Student: The target is the protein with UniProt accession P40896.

Target sequence: MLMPKSVALLRIRYTLEAALARGFTTVRDCGGAEGFLKAEIRQGSLNGPRLITCGHAISQTGGHGDLRSGALPASAFDSCSCHFGQVGVVADGVPECYKAAREEFRRGADFIKIMGGGGVASPTDKISNKQFCDDEIKALVDVANSYHTYVTAHAYTAEAIQNCIKLGVKGIEHGNLLDERTAELMAELGCYLTPTLVTYKVMGSDQFSAFLGPENSRKNTEVLYKGIDAMKIAQKKKVKICFGSDLLGPLYGYQTQEFRIRGKVQTTQEILLSATVTPAEMNGLGDKLGQIKPGFIADLLMMKSNPLDDITILDEPESNILFVMKEGRIY

Starting binder: GSKVRITIYFLPGVSPELAEKLKEALKELAKELGAELEVEIRVENGIIKLEVKIDSPEAEKLAEEILMLLFELIYELMEE

The two are predicted to dock like this:
């Protein structure tokens, strides 16, 4: 849904402040968070988590990040203005992929996000789609490597995941249809998986199913039931797992429910590591973030109860977090 | 007087070196506050547990102050 940019900016402030209050001192955004937000947070003009950003997600024409209606002409400008403004950009062919990735780094991106497969909430693709040709994916990876960082890809199916990681993609977002062989390959290659189970549960609920059109509701149902099994496979095969929620717009308030859902398939220690040590390592920050050690940045939570005894207390942050510290400052 | 127990779990990846420095700093802080504090560090299931026991007529008020000072002390020790 489109809204005035001034209203969208006010909601971004609320969203960021709320995420920090829920204990997220660092957030990796996979589309829409622009460099000015990072600058405002660094300067103290805006309270919020440390942002690790890709700028815009890069998509092929008609891919998951291309949110234009099929009825619009190719020249139409159409962008998702959810939380952080325009979510994606379109690039077709090797030269456009080079340029798109370089543009995101010029604008301050820390990594590259691509749409390696079809999605649930996009109008013109199918979950079964493999997106981008091999040479396009390699071009995006080559650019990220030249900036000493990584590419992460939206992908649901085993085929799309394998194609991406064989071409050098470091991370997979979602991965709901992952199979055992693909998980073995991810572990062998040292790739990271960021499951986002809560978004499919919430979007499939009676309260929120209206946010999806009929076609997107069908896509969401397909991935909802497979996601927990895929997580079990990934855990069994020792894939490096990061914490993520992938919540859109008004659903951001449900982000902590991911802790509760993961409690069904991971130990409490595995869940805590997935939200701290593992994502810090993925982003090249393993010597600075994610642990309480001398020389590390002082991001700390003080809790009323021990989450190792009951992980669900993290899904009740207003009742259970006493203090949030980010970079030594108490919020 | 009143007795209050504060139990703090350091999660995840806490350095034993940091925990020992914290224990020593808390003992020095107890002397400055003139309060009877007992500080113990234990490792349970790979997790470092810090217990602070306060025996004072104003133990509950002191507990709040100690929690904030502890938070600031952890920050200072991480800056080293």
């Amino acid at each position: 849904m489109l809204m005035p940019k001034s209203v969208a900016l006010l909601r971004i402030r609320y969203t960021l402040e709320a995420a920090l209050a829920r204990g997220f001192t660092t957030v990796r955004d996979c589309g829409g968070a622009e460099g000015f937000l990072k600058a405002e947070i660094r300067q103290g003009s805006l309270n919020g988590p440390r942002l690790i950003t890709c700028g815009h997600a890069i998509s092929q024409t008609g891919g998951h990040g291309d949110l234009r209606s099929g009825a619009l002409p190719a020249s139409a400008f159409d962008s998702c203005s959810c939380h952080f403004g325009q979510v994606g950009v379109v690039a077709d062919g090797v030269p456009e992929c080079y340029k798109a990735a370089r543009e995101e780094f010029r604008r301050g991106a820390d990594f590259i996000k691509i749409m390696g497969g079809g999605g649930v909430a996009s109008p013109t693709d199918k979950i079964s789609n493999k997106q981008f040709c091999d040479d396009e994916i390699k071009a995006l990876v080559d650019v990220a490597n030249s900036y000493h960082t990584y590419v992460t890809a939206h992908a649901y199916t085993a085929e799309a995941i394998q194609n991406c990681i064989k071409l050098g993609v470091k991370g997979i977002e979602h991965g709901n249809l992952l199979d055992e062989r693909t998980a073995e390959l991810m572990a062998e290659l040292g790739c990271y998986l960021t499951p986002t189970l809560v978004t499919y549960k919430v979007m499939g609920s009676d309260q929120f199913s209206a946010f999806l059109g009929p076609e997107n509701s069908r896509k969401n149902t397909e991935v909802l039931y497979k996601g927990i099994d895929a997580m079990k496979i990934a855990q069994k095969k020792k894939v490096k797992i990061c914490f993520g929620s992938d919540l859109l717009g008004p659903l951001y308030g449900y982000q902590t429910q991911e802790f509760r859902i993961r409690g069904k398939v991971q130990t409490t220690q595995e869940i805590l590591l997935s939200a701290t040590v593992t994502p810090a390592e993925m982003n090249g920050l393993g010597d600075k973030l994610g642990q309480i050690k001398p020389g590390f940045i002082a991001d700390l939570l003080m809790m009323k109860s021990n989450p190792l005894d009951d992980i669900t207390i993290l899904d009740e942050p207003e009742s259970n977090i006493l203090f949030v510290m980010k970079e030594g400052r108490i919020y | 007087g009143s007795k209050v127990r504060i139990t703090i779990y350091f999660l995840p990846g806490v350095s034993p070196e940091l925990a020992e420095k914290l224990k020593e700093a808390l003992k020095e802080l107890a002397k400055e506050l003139g309060a009877e504090l007992e500080v113990e560090i234990r490792v349970e299931n790979g997790i470092i547990k810090l217990e602070v026991k306060i025996d004072s007529p104003e133990a509950e008020k002191l507990a709040e102050e100690i929690l904030m000072l502890l938070f600031e002390l952890i920050y200072e020790l991480m800056e080293e």

Tutor: Every structure and binding outcome here comes from computation rather than experiment.

Student: Does F10I+P12T+E36K strengthen the binder's hold on the target?

Tutor: Yes, predicted binding strengthens, and this becomes the parent sequence. Binder position 10, in the first strand, trades an aromatic ring for a smaller branched side chain. In the loops, position 12 loses its rigid proline and position 36 reverses charge. Neither design is placed reliably on the target, so contacts cannot explain the gain.

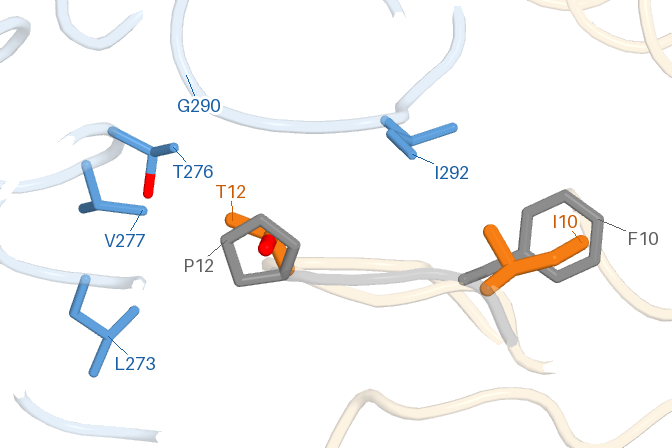
P12T and F10I near target L273, T276 and I292, with old side chains gray, new ones orange and target residues blue. Only one of the repeated predictions is pictured each time, with dashes for its possible hydrogen bonds; the text counts only contacts that most of the models share.

Student: True or false: K3E+T12P+K53R+A63R would cost the binder some binding.

Tutor: False; predicted binding is about the same, and the parent sequence stays. Unlike its parent, this design has a defined placement, with the restored P12 resting on target T276 and sharing a backbone hydrogen bond with target I292. The other three new residues make no consistent contact.

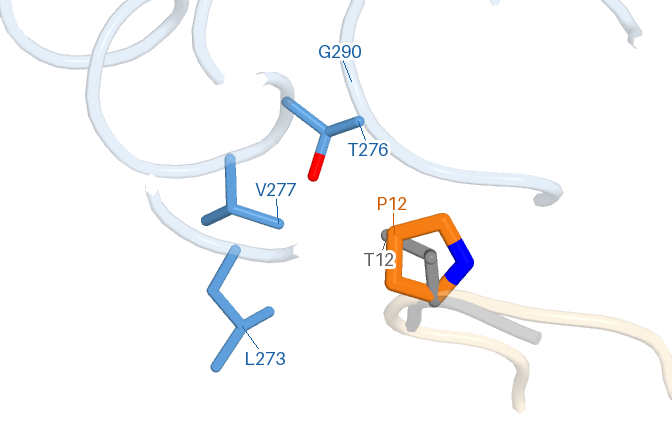
T12P beside target L273, T276, V277 and G290.

Student: Is the L11E+M78Y variant a weaker or stronger partner for the target?

Tutor: Weaker, the predictions suggest, so it is dropped. A hydrophobic residue in the binder's first strand becomes charged, and a flexible methionine in its second helix becomes a bulky aromatic. Either could hurt, but there is no trustworthy placement to show how.

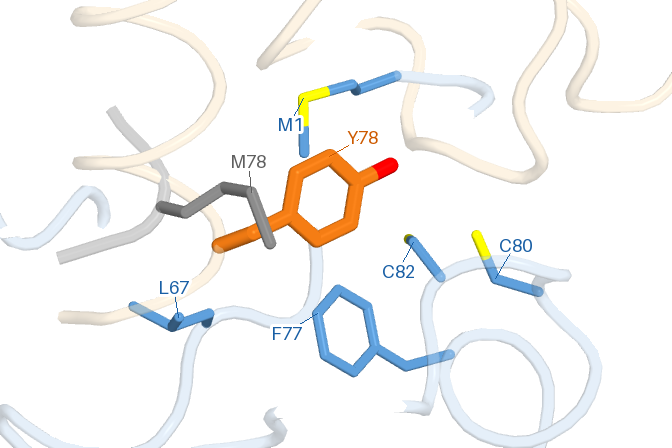
M78Y with target M1, L67, F77, C80 and C82, the old binder overlaid on the new pose.

Student: Does T7E+T12D tighten the binder's hold?

Tutor: No, modelled binding gets weaker, and the parent sequence stands. Two binder threonines, in the first strand and the following loop, become acidic. The docking is uncertain before and after, leaving the cause open.

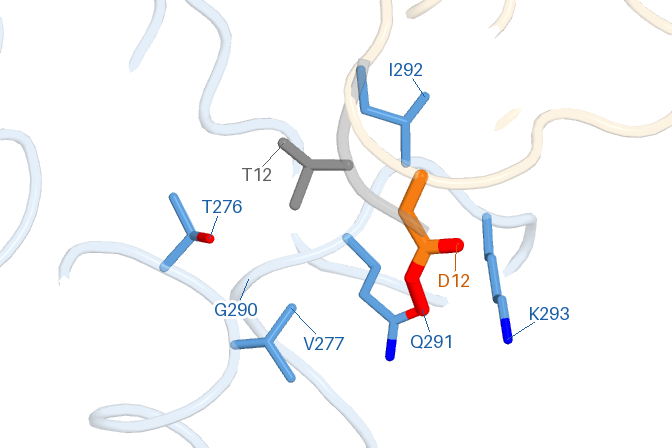
T12D among target T276, V277, G290, Q291, I292 and K293.

Student: True or false: K3E+L11W+L33F+K36E would cost some binding.

Tutor: False; it gains a great deal of predicted binding and becomes the parent sequence. The previously unsettled binder now docks with W11, in its first strand, against target L272, L273, T276 and L308. A large ring plausibly suits this leucine-rich patch. Binder E3, F33 and the restored E36 make no lasting contact, though with four simultaneous mutations the credit cannot go to W11 alone.

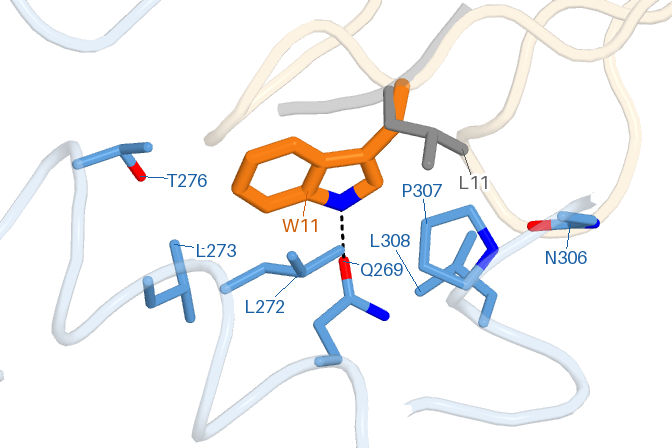
L11W with target residues including L272, L273, T276 and L308.

Student: Is the I10V variant a weaker or stronger partner?

Tutor: Far weaker, by prediction, so I10 stays. Binder I10 only grazes target I292, yet with valine the binder loses its defined placement. That slight contact hardly explains so large an effect. Perhaps the missing carbon helps support the strand that presents W11.

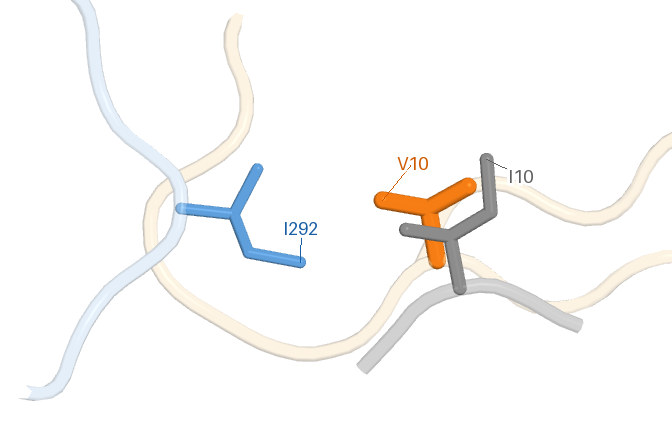
I10V next to target I292.

Student: Does K21R+E44R+K61R strengthen the hold on the target?

Tutor: No, computed binding gets much weaker, and the design is set aside. Binder K21, in the first helix, lies against target P294, while E44 in the second strand and K61 in the second helix have no regular partner. Afterwards no dependable docking remains. Arginine's broader tip might fit poorly by P294, but the other two mutations could also be responsible.

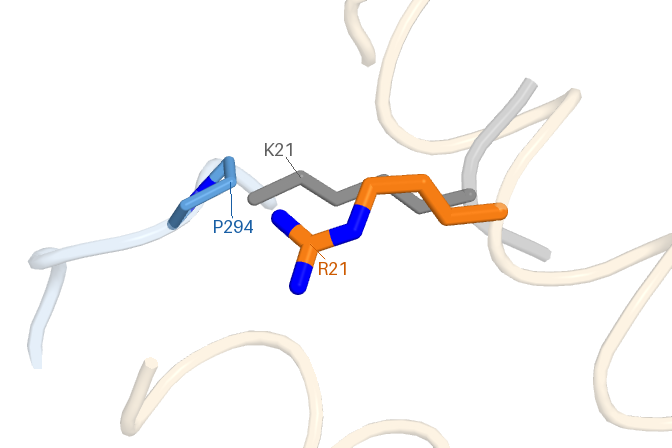
K21R next to target P294.

Student: True or false: S2D+T12P would cost the binder some of its grip.

Tutor: False; predicted binding rises sharply, making this the parent sequence. Binder T12 touched target I292 and shared a backbone hydrogen bond with it. P12 instead nestles against target T276, G290, Q291, I292 and L300, while binder position 2 makes no steady contact either way.

The binder also shifts. Its I8 reaches target M302, and its Y9 meets target K304 and forms a backbone hydrogen bond with M303. In exchange, binder W11 leaves target L273 and L308, and binder V14 leaves target V277. Proline may shape the loop so that the first strand pairs with the target's strand. However, T12P brought no gain with different companions earlier, so context or S2D may matter.

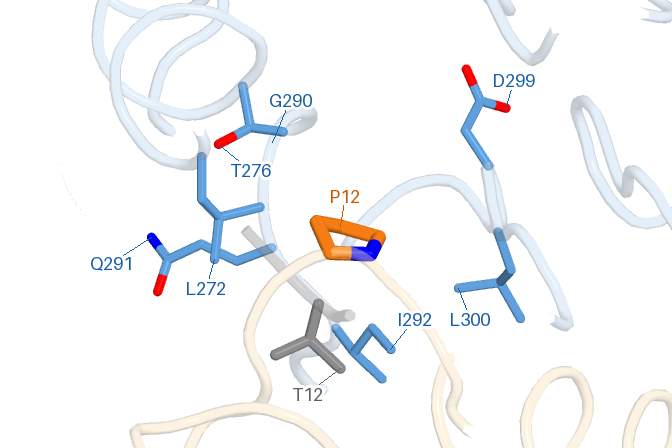
T12P with target residues including T276, G290, Q291, I292 and L300, the old binder overlaid on the new pose.

Student: Is the W11F+K49R variant a weaker or stronger partner?

Tutor: Apparently neither, in the predictions, so the parent sequence is unchanged. Like tryptophan, binder F11 touches target L272, T276 and L301 and keeps the backbone hydrogen bond to L301, which may be why little changes. It no longer reaches target L314, and binder P12 loses target T276. Binder position 49, in the third strand, has no steady contact with either side chain.

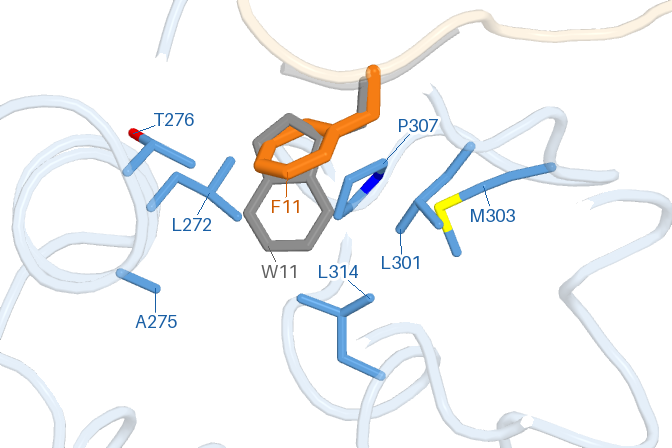
W11F with target residues including L272, T276, L301 and L314.

Student: Does W11F+A30R strengthen the binder's hold?

Tutor: No, expected binding stays roughly where it was, and the design is not carried forward. Here binder F11 keeps its backbone bond to target L301 but swaps tryptophan's packing partners for target M303, N306 and P307. Binder E80 picks up target P294, while R30, in the first helix, finds no consistent partner. The gains and losses may simply balance.

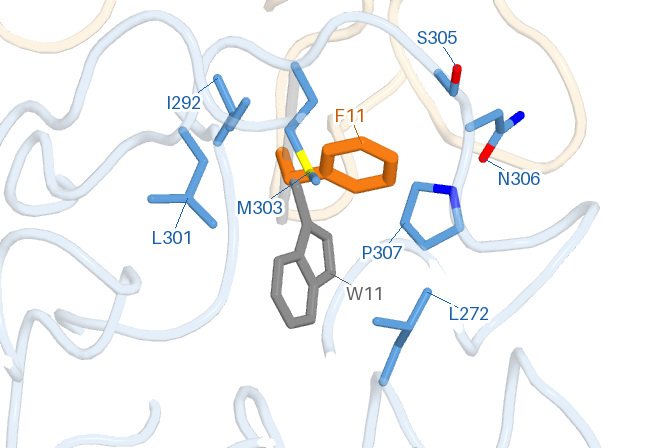
W11F with target residues including L301, M303, N306 and P307.

Student: True or false: I8V+Y9H would cost some binding.

Tutor: True, much of the predicted binding is lost, so the parent sequence stays. Binder I8 rested on target M302, a contact the shorter valine lacks. Binder Y9 lay along target K304, S305 and N306 with a backbone bond to M303, whereas histidine offers only a hydrogen bond to N306.

The neighbors change too. Binder I10 loses target M302, and binder W11 gives up target T276 and its backbone bond to L301, moving onto Q269, L273 and L308. The strand pairing seems to come undone, though either mutation could be the cause.

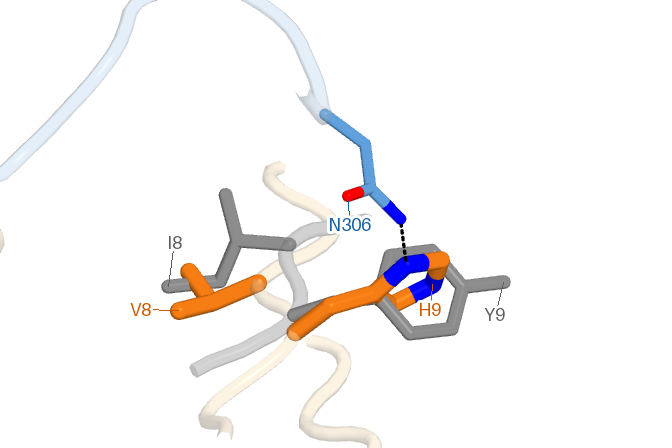
Y9H and I8V with target N306, the old binder overlaid on the new pose.

Student: Is the T7E variant a weaker or stronger partner?

Tutor: Neither, as modelled, and T7 is kept. This first-strand threonine only brushes target M303 and K304, and glutamate only brushes K304. Elsewhere, binder K21 gains contact with target P294. Position 7 seems too peripheral for its charge to help, even near a lysine.

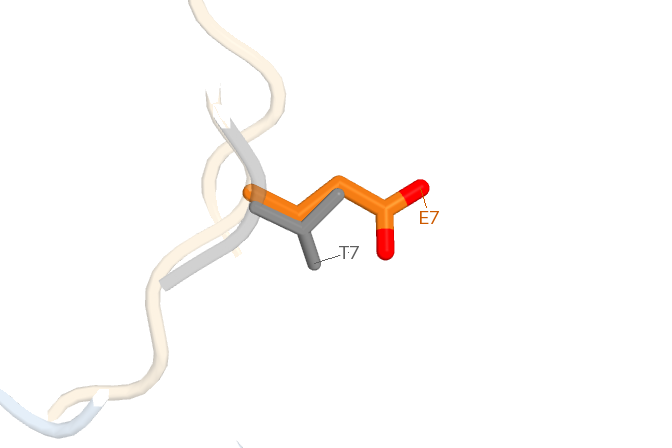
T7E, with no target residue close enough to be drawn.

Student: Does W11F alone strengthen the hold on the target?

Tutor: Yes, it slightly strengthens predicted binding and becomes the parent sequence. Binder F11 gives up target L314 but retains L272, T276 and L301, including the backbone hydrogen bond. The smaller ring appears sufficient for this patch. Since both earlier designs with W11F came out level, any preference over tryptophan is small.

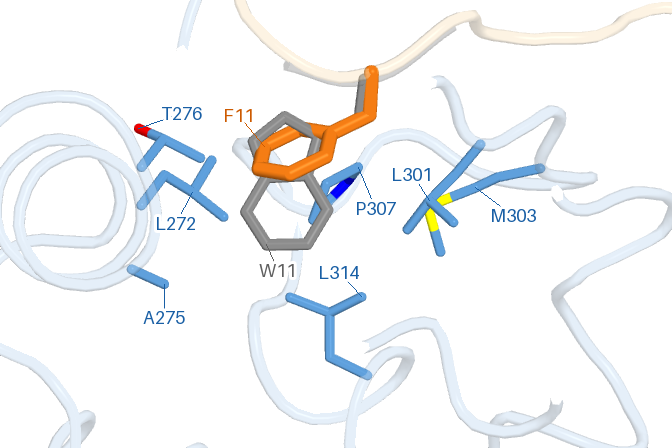
W11F with target residues including L272, T276, L301 and L314.

Student: True or false: M78L would cost the binder some binding.

Tutor: True, the computed loss is large, so M78 stays. From the binder's second helix, it lies against target I292, F296, A298 and L300 and forms a backbone hydrogen bond with G295. With leucine, the binder has no reliable placement. Both residues are hydrophobic, so shape probably matters: methionine's long, flexible chain may fit where branched leucine cannot. That would also agree with the decline for L11E+M78Y.

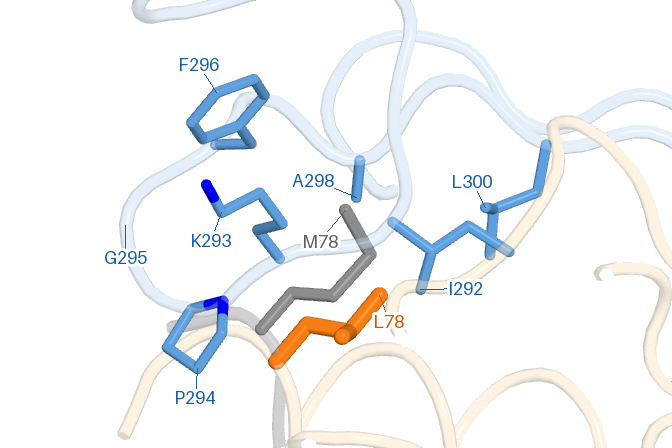
M78L with target residues including I292, G295, F296, A298 and L300.

Student: Which design is best overall?

Tutor: The one made by W11F alone, predicted to bind far better than the start and with a confidently modelled interface. Relative to the start, it carries S2D+K3E+F10I+L11F+L33F, with positions 12 and 36 back at their original residues.

Final binder: GDEVRITIYIFPGVSPELAEKLKEALKELAKEFGAELEVEIRVENGIIKLEVKIDSPEAEKLAEEILMLLFELIYELMEE

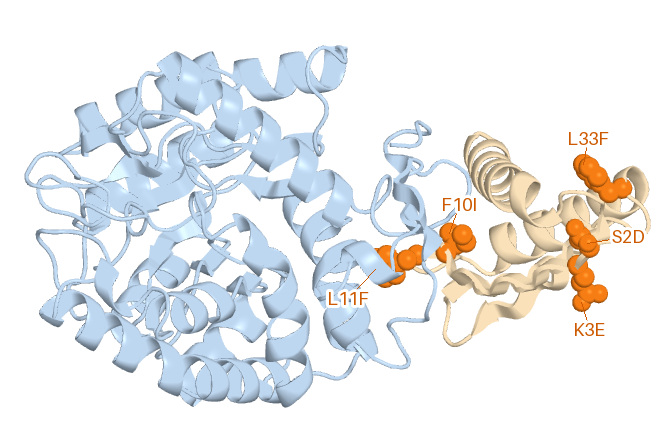
The final complex, with the target pale blue, the binder pale orange and side chains that differ from the start as orange spheres.

Student: What does this target want from a binder?

Tutor: The predictions favor a binder strand paired with the target's, through backbone bonds from binder Y9 to target M303 and binder F11 to target L301. Along that strand they favor isoleucines at 8 and 10 against target M302, tyrosine at 9 along target K304 to N306, and an aromatic ring at 11 against target L272 and T276. In the following loop, P12 fits beside target G290 to I292, while binder G13 and S15 form backbone bonds to I292.

The binder's second helix supplies a largely hydrophobic face. Its L67, M68, F71, I74 and Y75 together cover target residues including L300, M302, F323, M325 and I330, although no design varies them. At 78, the predictions favor methionine.

They disfavor valine at 10 and leucine at 78, conservative as those mutations look, along with the combinations I8V+Y9H, K21R+E44R+K61R, L11E+M78Y and T7E+T12D. Overall, they favor preserved backbone pairing surrounded by closely fitting hydrophobic side chains.